Designing a minibinder against SdpR

A phenylalanine near the start of the bacterial transcriptional repressor SdpR offers its ring to a binder, in a mostly helical site that mixes leucines and other aromatics with polar and charged residues. Every structure here is computed, and every statement about binding is inferred from those structures, with nothing measured.

Target sequence: MPFGDTFKALSDPTRREILSLLRQGSMTAGQIVEHFDTTGATISHHLNILRQAGLIEDRKSGKYIYYELNTTVFQEVLSWLQTLMEEQHHEKDQ

Starting binder, 88 residues: MSSRERFRIDVDPTEDELREVYRMMVRILERFPEELGEEARRLARRIERALEDKEPDRQAPFDLIIELFMVFYRYFEKNGLFYDYFYQ

Computed backbone of the complex, before any changes:
């Protein structure tokens, strides 16, 4: 199924908190690290998992790399969940 | 019907687009009331309250969407269904 990696990426509370921070706008890895009591290497590992799952994208701006939410993936997962509902569209299972 | 526009949560959605995403999320949460349980009902109520807000927070939808995904993730994993739905 198409979203197993996406849901696995979301299973970690640190990664969910990173996504919550990014809803305010793009951030560098350094800015993200400031919100956590852990190492920059650990945050970089989480960012790579999120990027590989398609939940965030990076872009270079000047000498920094900025991370931002990939809203298309969120829309795709919601559409997939709605499709699961449509497979039962005439009645709820009795 | 324009199904592509039903699910837009782009960088700057219109108020109507935002409300439509919220309504869809509530319908998804309410589809499986016994399977998803109290957590889903609490989340649906929070989203319904956001629908009633005259000036909706454009940043709020992503937190709520993540929580919706976590409701489904926990249900699927607890019931041994995760690989049936996500990794076939």
């Amino acid at each position: 199924m198409p979203f197993g990696d996406t849901f696995k990426a979301l299973s970690d509370p640190t990664r969910r908190e990173i996504l919550s921070l990014l809803r305010q706008g793009s951030m560098t890895a350094g800015q993200i690290v400031e919100h956590f009591d852990t190492t920059g290497a650990t945050i970089s590992h989480h960012l790579n998992i999120l990027r590989q799952a398609g939940l965030i994208e990076d872009r270079k701006s000047g000498k920094y790399i900025y991370y931002e939410l990939n809203t298309t993936v969120f829309q795709e997962v919601l559409s997939w969940l709605q499709t699961l509902m449509e497979e039962q569209h005439h009645e709820k299972d009795q | 019907m324009s199904s592509r526009e039903r699910f837009r949560i782009d960088v700057d959605p219109t108020e109507d687009e935002l409300r439509e995403v919220y309504r869809m999320m509530v319908r998804i949460l309410e589809r499986f009331p016994e399977e998803l349980g109290e957590e889903a009902r609490r989340l649906a109520r929070r989203i319904e309250r956001a629908l009633e807000d005259k000036e909706p927070d454009r940043q709020a939808p992503f937190d709520l969407i993540i929580e919706l995904f976590m409701v489904f993730y926990r249900y699927f994993e607890k019931n041994g269904l995760f690989y049936d739905y996500f990794y076939q």

At the start, the binder's fourth helix lays F62, I66 and F69 against target F74, with F69 and Y73 reaching that early phenylalanine, target F7. The second helix and both ends of the chain add further contacts. Each mutant is made from, and compared with, the best design so far, called the incumbent. Residues belong to the binder unless marked as the target's.

Q: What does R31E, a charge reversal in the second helix, do?

A: It scores level with the incumbent and is not kept. The arginine has no lasting contact, whereas glutamate rests against target M85 and H89 and makes a backbone hydrogen bond with the latter. These additions bring no predicted advantage.

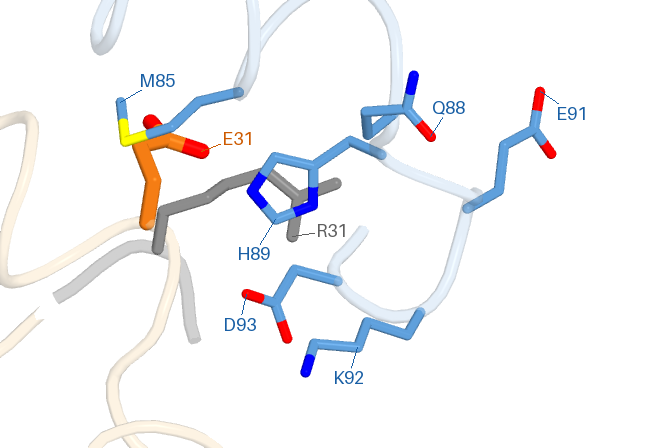
R31E is shown with the old side chain gray, the new one orange, and target residues including M85, Q88 and H89 blue. In every panel, a dashed line is a polar contact in that particular model; the discussion ignores those that don't recur across predictions.

Q: How does I65A, in the fourth helix, fare?

A: The modelled interface deteriorates, so isoleucine stays. It leans on target L78, a contact alanine fails to hold. Other contacts go too, including the hydrogen bond from D63 to target S20, suggesting that hydrophobic bulk here helps seat the helix.

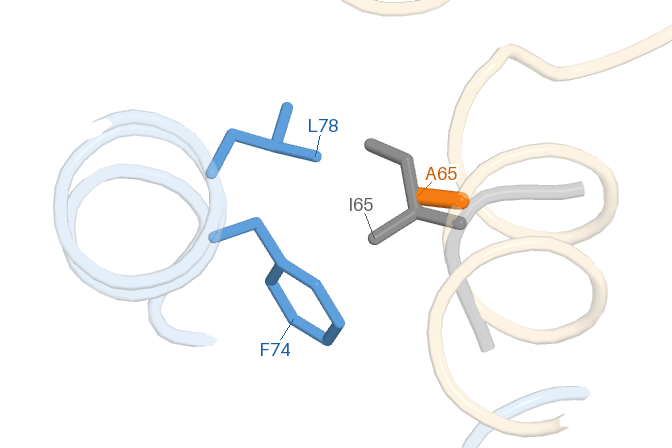
I65A is shown beside target F74 and L78.

Q: What about Q88L, at the binder's last residue?

A: Predicted binding is about the same, and the incumbent stands. Glutamine only grazes target M1, and leucine finds no regular partner. Y87 loses its hydrogen bonds to the backbone of target G4 and D5 at no evident cost.

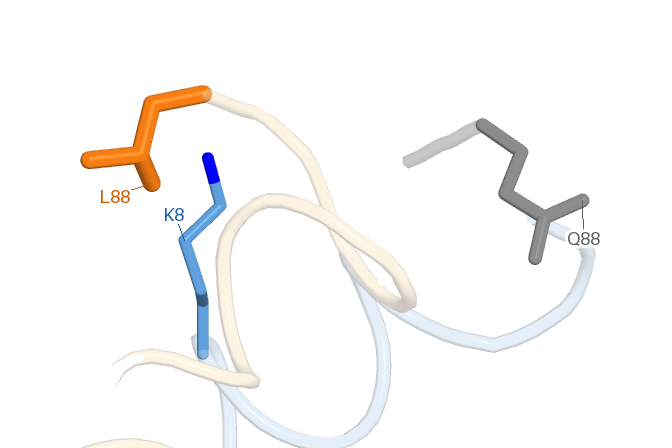
Q88L appears near target K8, with the old binder laid onto the new pose.

Q: What happens with Q59M and L68F, both in the fourth helix?

A: The mutant is far less likely to bind, by the model, and is discarded. Beforehand, Q59 brushes target R23 and Q24, and L68 sits against target L78. Afterwards the binder cannot be placed reliably. The larger ring may crowd the interface, but either substitution could be responsible.

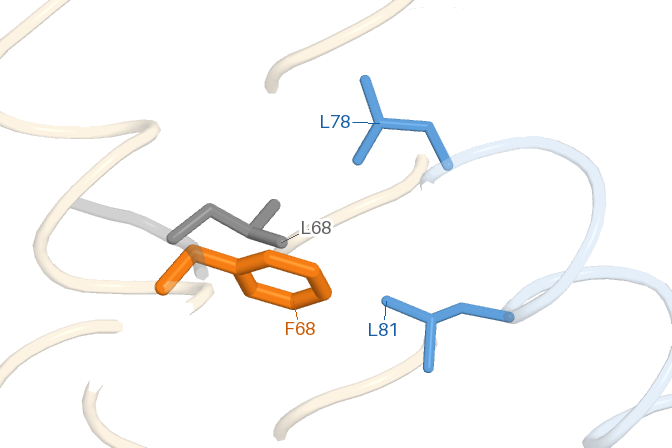
L68F is shown with target L78 and L81.

Q: How does F62D, in the same helix, compare?

A: It scores below the incumbent and is dropped. Phenylalanine spans target R23, L69, T71 and F74, while aspartate keeps only the threonine. The binder shifts, gaining contacts around target M85 but pulling M24 off target L78 and Q82. A small charged group probably cannot replace a ring on this largely nonpolar patch.

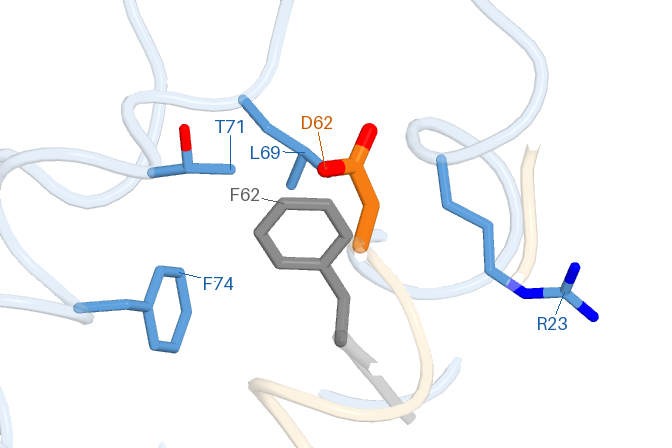
F62D is shown among target R23, L69, T71 and F74.

Q: What does M70Y, further along that helix, do?

A: This mutant is predicted to bind more tightly and becomes the incumbent. Methionine touches target L10, S11 and R16, and tyrosine keeps only the arginine, a side chain that aromatic rings often lie against. Meanwhile F72 and F76 gain target F7, and Y73 gains target K8, although Y87 loses some contacts. The benefit may come from how the neighbouring rings settle.

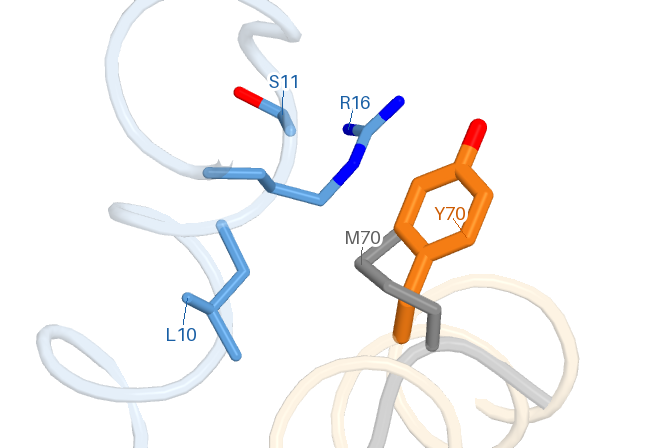
M70Y is shown with target L10, S11 and R16.

Q: What follows from Y87W, in the binder's tail?

A: It scores about the same, and tyrosine stays. Tyrosine touches target G4 and hydrogen bonds to target D5, while tryptophan holds no consistent contact. Those tail interactions therefore seem to contribute little.

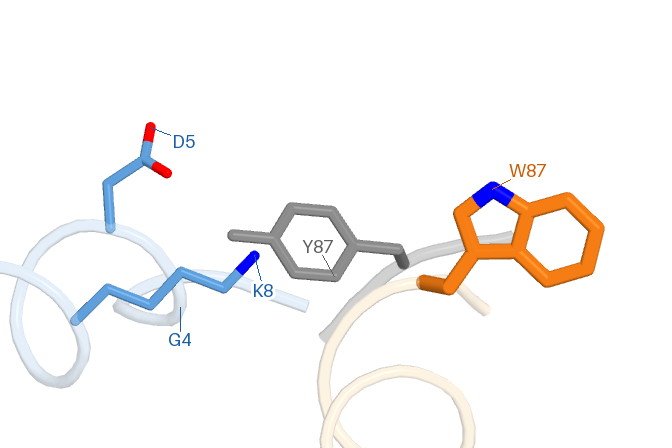
Y87W is shown near target G4, D5 and K8.

Q: How does Q59G, early in the fourth helix, fare?

A: The modelled interface is no better or worse, so the substitution is left behind. Glycine, like glutamine, just skims target R23 and Q24, leaving little to lose. A new contact between F86 and target P2 brings no clear gain.

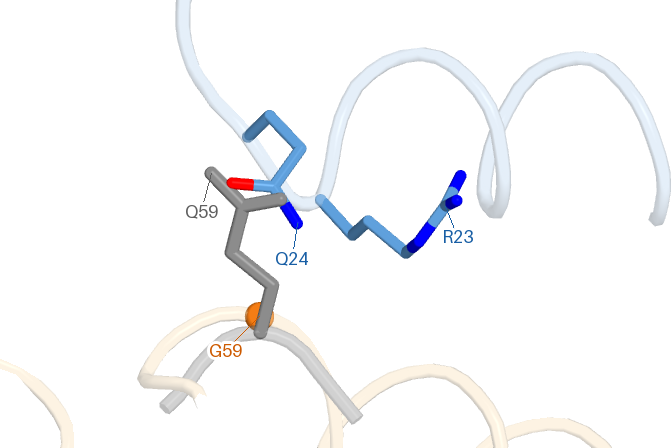
Q59G is shown beside target R23 and Q24.

Q: What about F32Y, in the loop after the second helix, together with Y70D?

A: The pair scores far below the incumbent and is rejected. F32 had lain against target M85 and Q88, and Y70 against target R16, but the mutant has no dependable placement. Although aspartate could in principle pair with arginine, it offers little packing surface and is costly to bury. That is a plausible cause, but F32Y cannot be excluded.

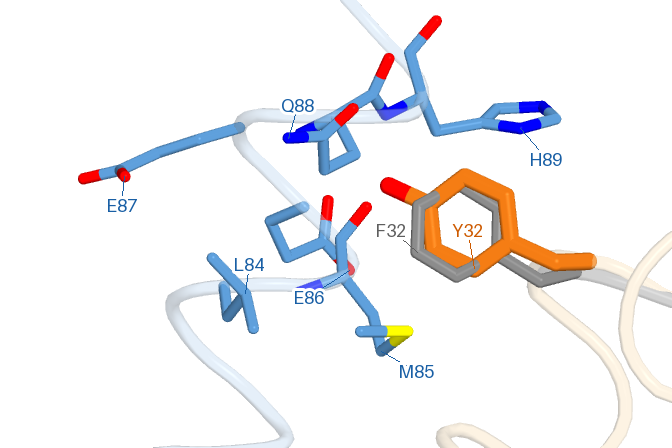
F32Y appears near target L84, M85 and Q88, with the mutant laid onto the earlier design's pose.

Q: What does I47V, in the third helix, do?

A: Predicted binding hardly changes, and the incumbent remains. Neither side chain has a sustained contact with the target. Elsewhere Q59 settles against target R23 and Q24, and L68 against target L81, without apparent benefit.

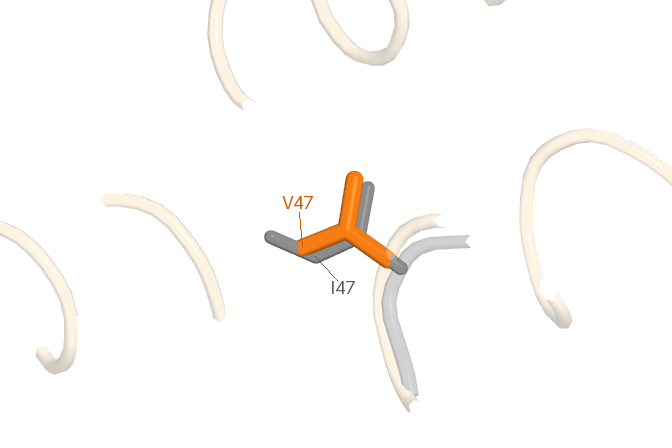
I47V is shown with no target residue close enough to draw.

Q: How do F69L and Y73N, in the fourth helix, fare together?

A: The modelled interface deteriorates sharply, and neither is kept. Leucine retains target F7, L10, F74 and V77 but misses target L78 and L81, which phenylalanine reaches. Tyrosine covers target F7, K8 and S11, while asparagine only brushes the first and last. Lost aromatic surface is a likely cause, though each substitution's share is unknown.

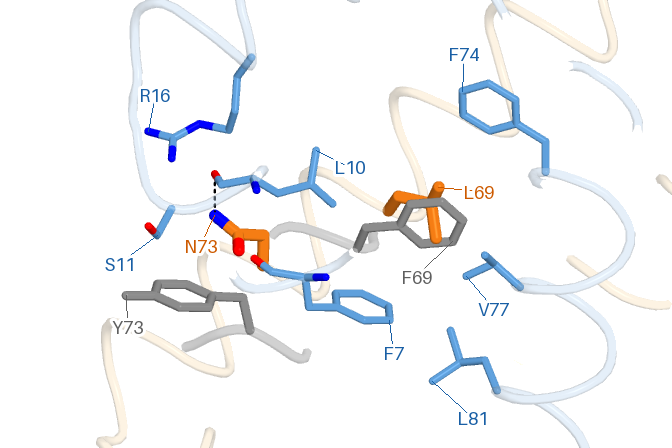
F69L and Y73N are shown with target residues including F7, L10, S11, F74 and L81.

Q: What happens when R31A is combined with Y85K in the tail?

A: By the model, this mutant is more likely to bind, and both substitutions are carried forward. Alanine keeps target M85 but gives up the contacts that R31 has by now made with target H89. Lysine abandons the tyrosine's hold on target L84 and Q88. In exchange, F32 reaches target L84, and Y87 makes a backbone hydrogen bond with target M1. Repacking may explain the gain, but neither substitution can be credited alone.

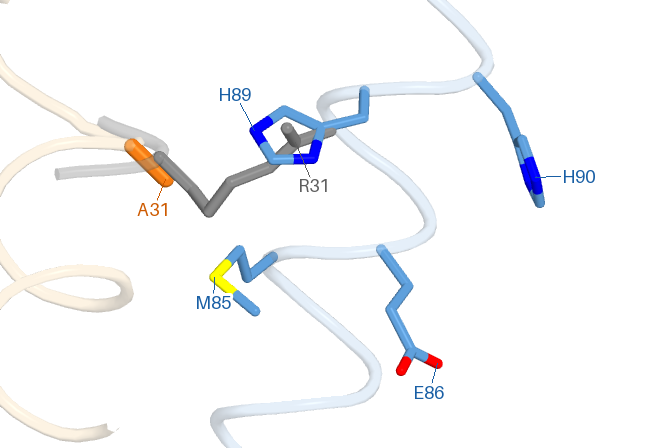
R31A is shown near target M85, E86, H89 and H90.

Q: What does Y87W do in this background?

A: It scores on a par with the incumbent and is not adopted. Tryptophan trades the backbone hydrogen bond to target M1 for wider packing across target M1, P2, W80 and L84. The two effects may offset each other.

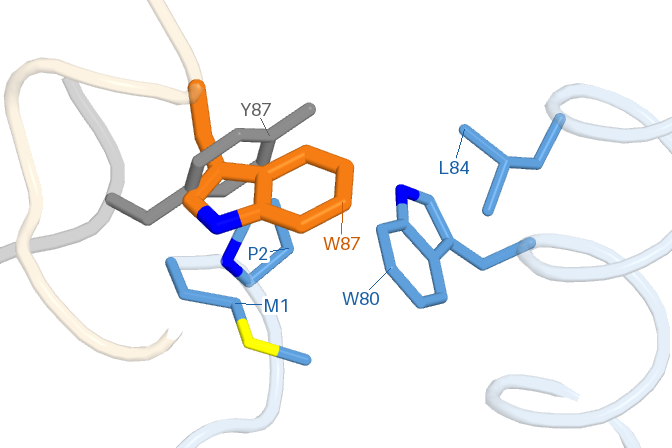
Y87W appears with target M1, P2, W80 and L84, with the old binder laid onto the new pose.

Q: What about E17D, in the second helix?

A: Binding is about as likely, by the model, so glutamate stays. Neither acid engages the target steadily. Elsewhere I65 regains target L78 and Y87 lets go of target M1.

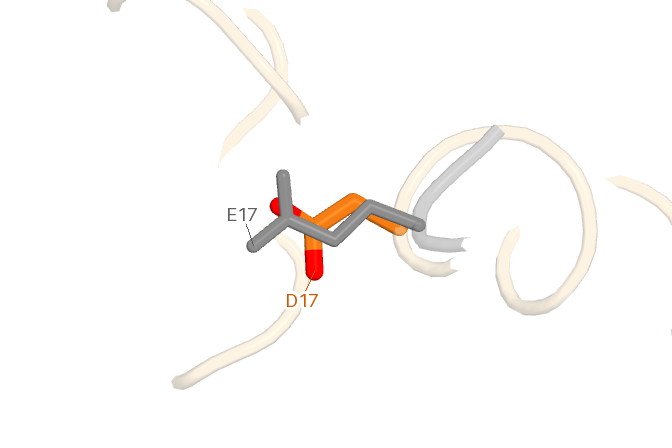
E17D is shown with no target residue within drawing range.

Q: How do Q59G and Y87W behave as a pair?

A: The modelled interface holds level, and the incumbent is unchanged. Glycine gives up most of the glutamine's contact with target R23 and Q24. Tryptophan lies against target M1 and P2 without the tyrosine's backbone hydrogen bond. Both positions again look tolerant.

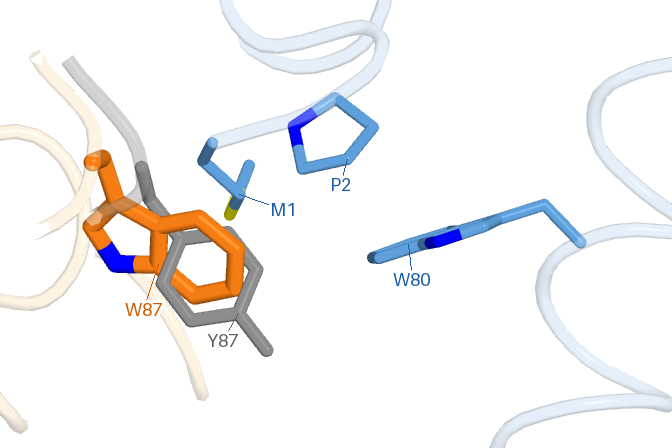
Y87W is shown beside target M1, P2 and W80.

Q: What comes of V21A, in the second helix, with F86L in the tail?

A: Predicted binding is much the same, and neither is retained. Valine's faint touch on target L78 disappears, while leucine grazes target M1 as phenylalanine does. Such marginal contacts probably leave little at stake.

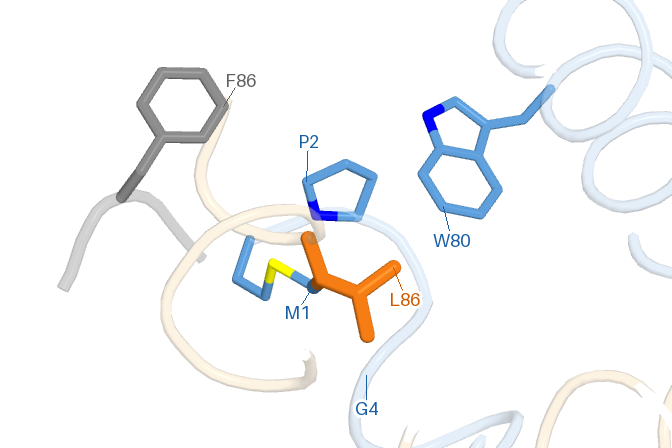
F86L appears near target M1, P2, G4 and W80, with the old binder laid onto the new pose.

Q: What do F69M and F76L, both in the fourth helix, do?

A: The mutant is predicted to bind more weakly and is set aside. Methionine keeps target F7, L10 and V77 and adds target T6, but loses target F74, L78 and L81. Leucine holds none of F76's contacts with target M1, F7 and W80. Either loss of packing could matter.

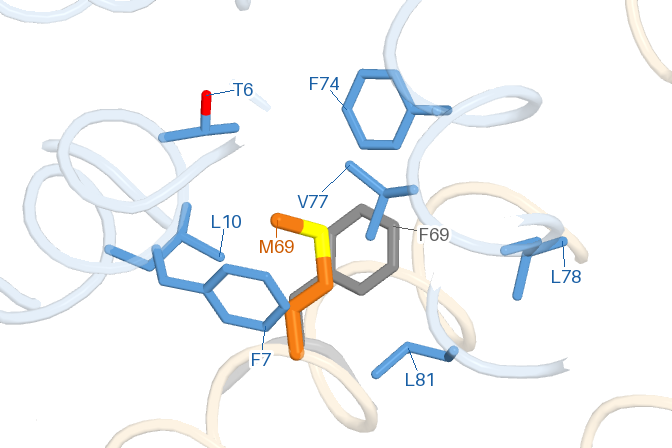
F69M is shown among target residues including T6, F7, L10, F74 and V77.

Q: How does F86L fare alone?

A: It scores alongside the incumbent, which stays. The slight contact with target M1 vanishes, and Y87 also releases that residue, further suggesting that this end of the tail bears little load.

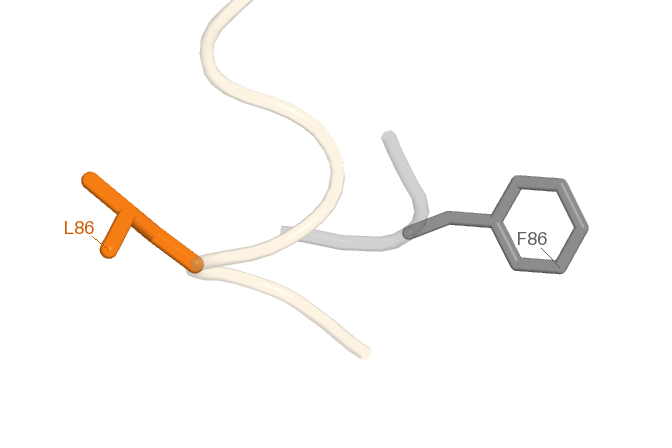
F86L is shown with the old binder laid onto the new pose and no target residue near enough to draw.

Q: And F69M alone?

A: Predicted binding is essentially unchanged, so phenylalanine stays. Methionine misses target L78 and L81 but still covers target F7, L10, F74 and V77, apparently enough for a flexible hydrophobic chain to serve. The earlier setback with F76L thus points to that substitution, or to the two acting together.

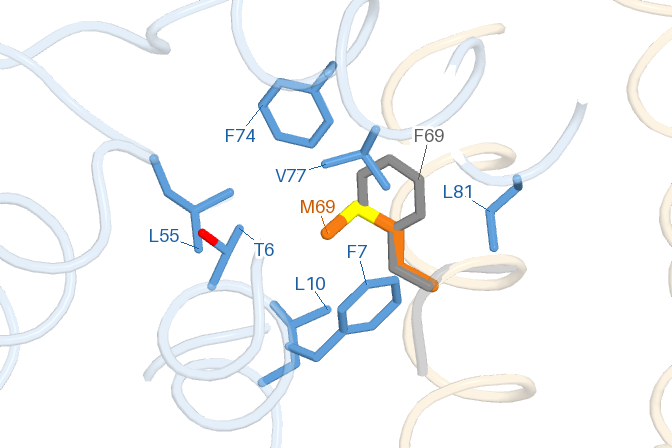
F69M is shown with target residues including F7, L10, F74, V77 and L81.

The best design carries R31A, M70Y and Y85K. It scores far above the start, and its interface is predicted with confidence.

Final sequence: MSSRERFRIDVDPTEDELREVYRMMVRILEAFPEELGEEARRLARRIERALEDKEPDRQAPFDLIIELFYVFYRYFEKNGLFYDKFYQ

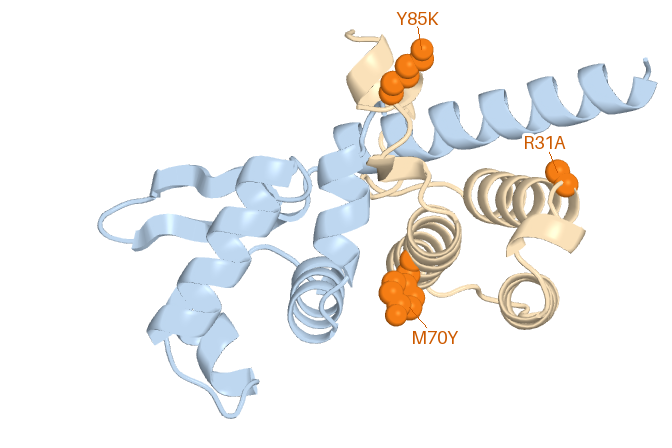
The whole final complex is shown with the target pale blue, the binder pale orange, and side chains that differ from the start as orange spheres.

Against SdpR, the predictions favor a helix with a broad hydrophobic, largely aromatic face. They prefer a ring to an acid at binder position 62, against target L69 and F74, and isoleucine to alanine at 65. Position 69 takes phenylalanine or methionine, and tyrosine is preferred to methionine at 70, beside target R16. F72, Y73 and F76 gather around target F7. I66, the salt bridge from D63 to target R23, and the second helix's M24, M25 and I28 also sit in the modelled interface, though no mutant tests them. Alanine at 31 and lysine at 85 are favored as a pair, while positions 17, 21, 47 and 86 to 88 tolerate the substitutions tried, as 59 does glycine.

The predictions argue against shrinking the main face or placing aspartate on it, most directly at 65 and 62. They also disfavor F69L with Y73N, F69M with F76L, and F32Y with Y70D, while Q59M with L68F warns that added hydrophobic bulk can be harmful too.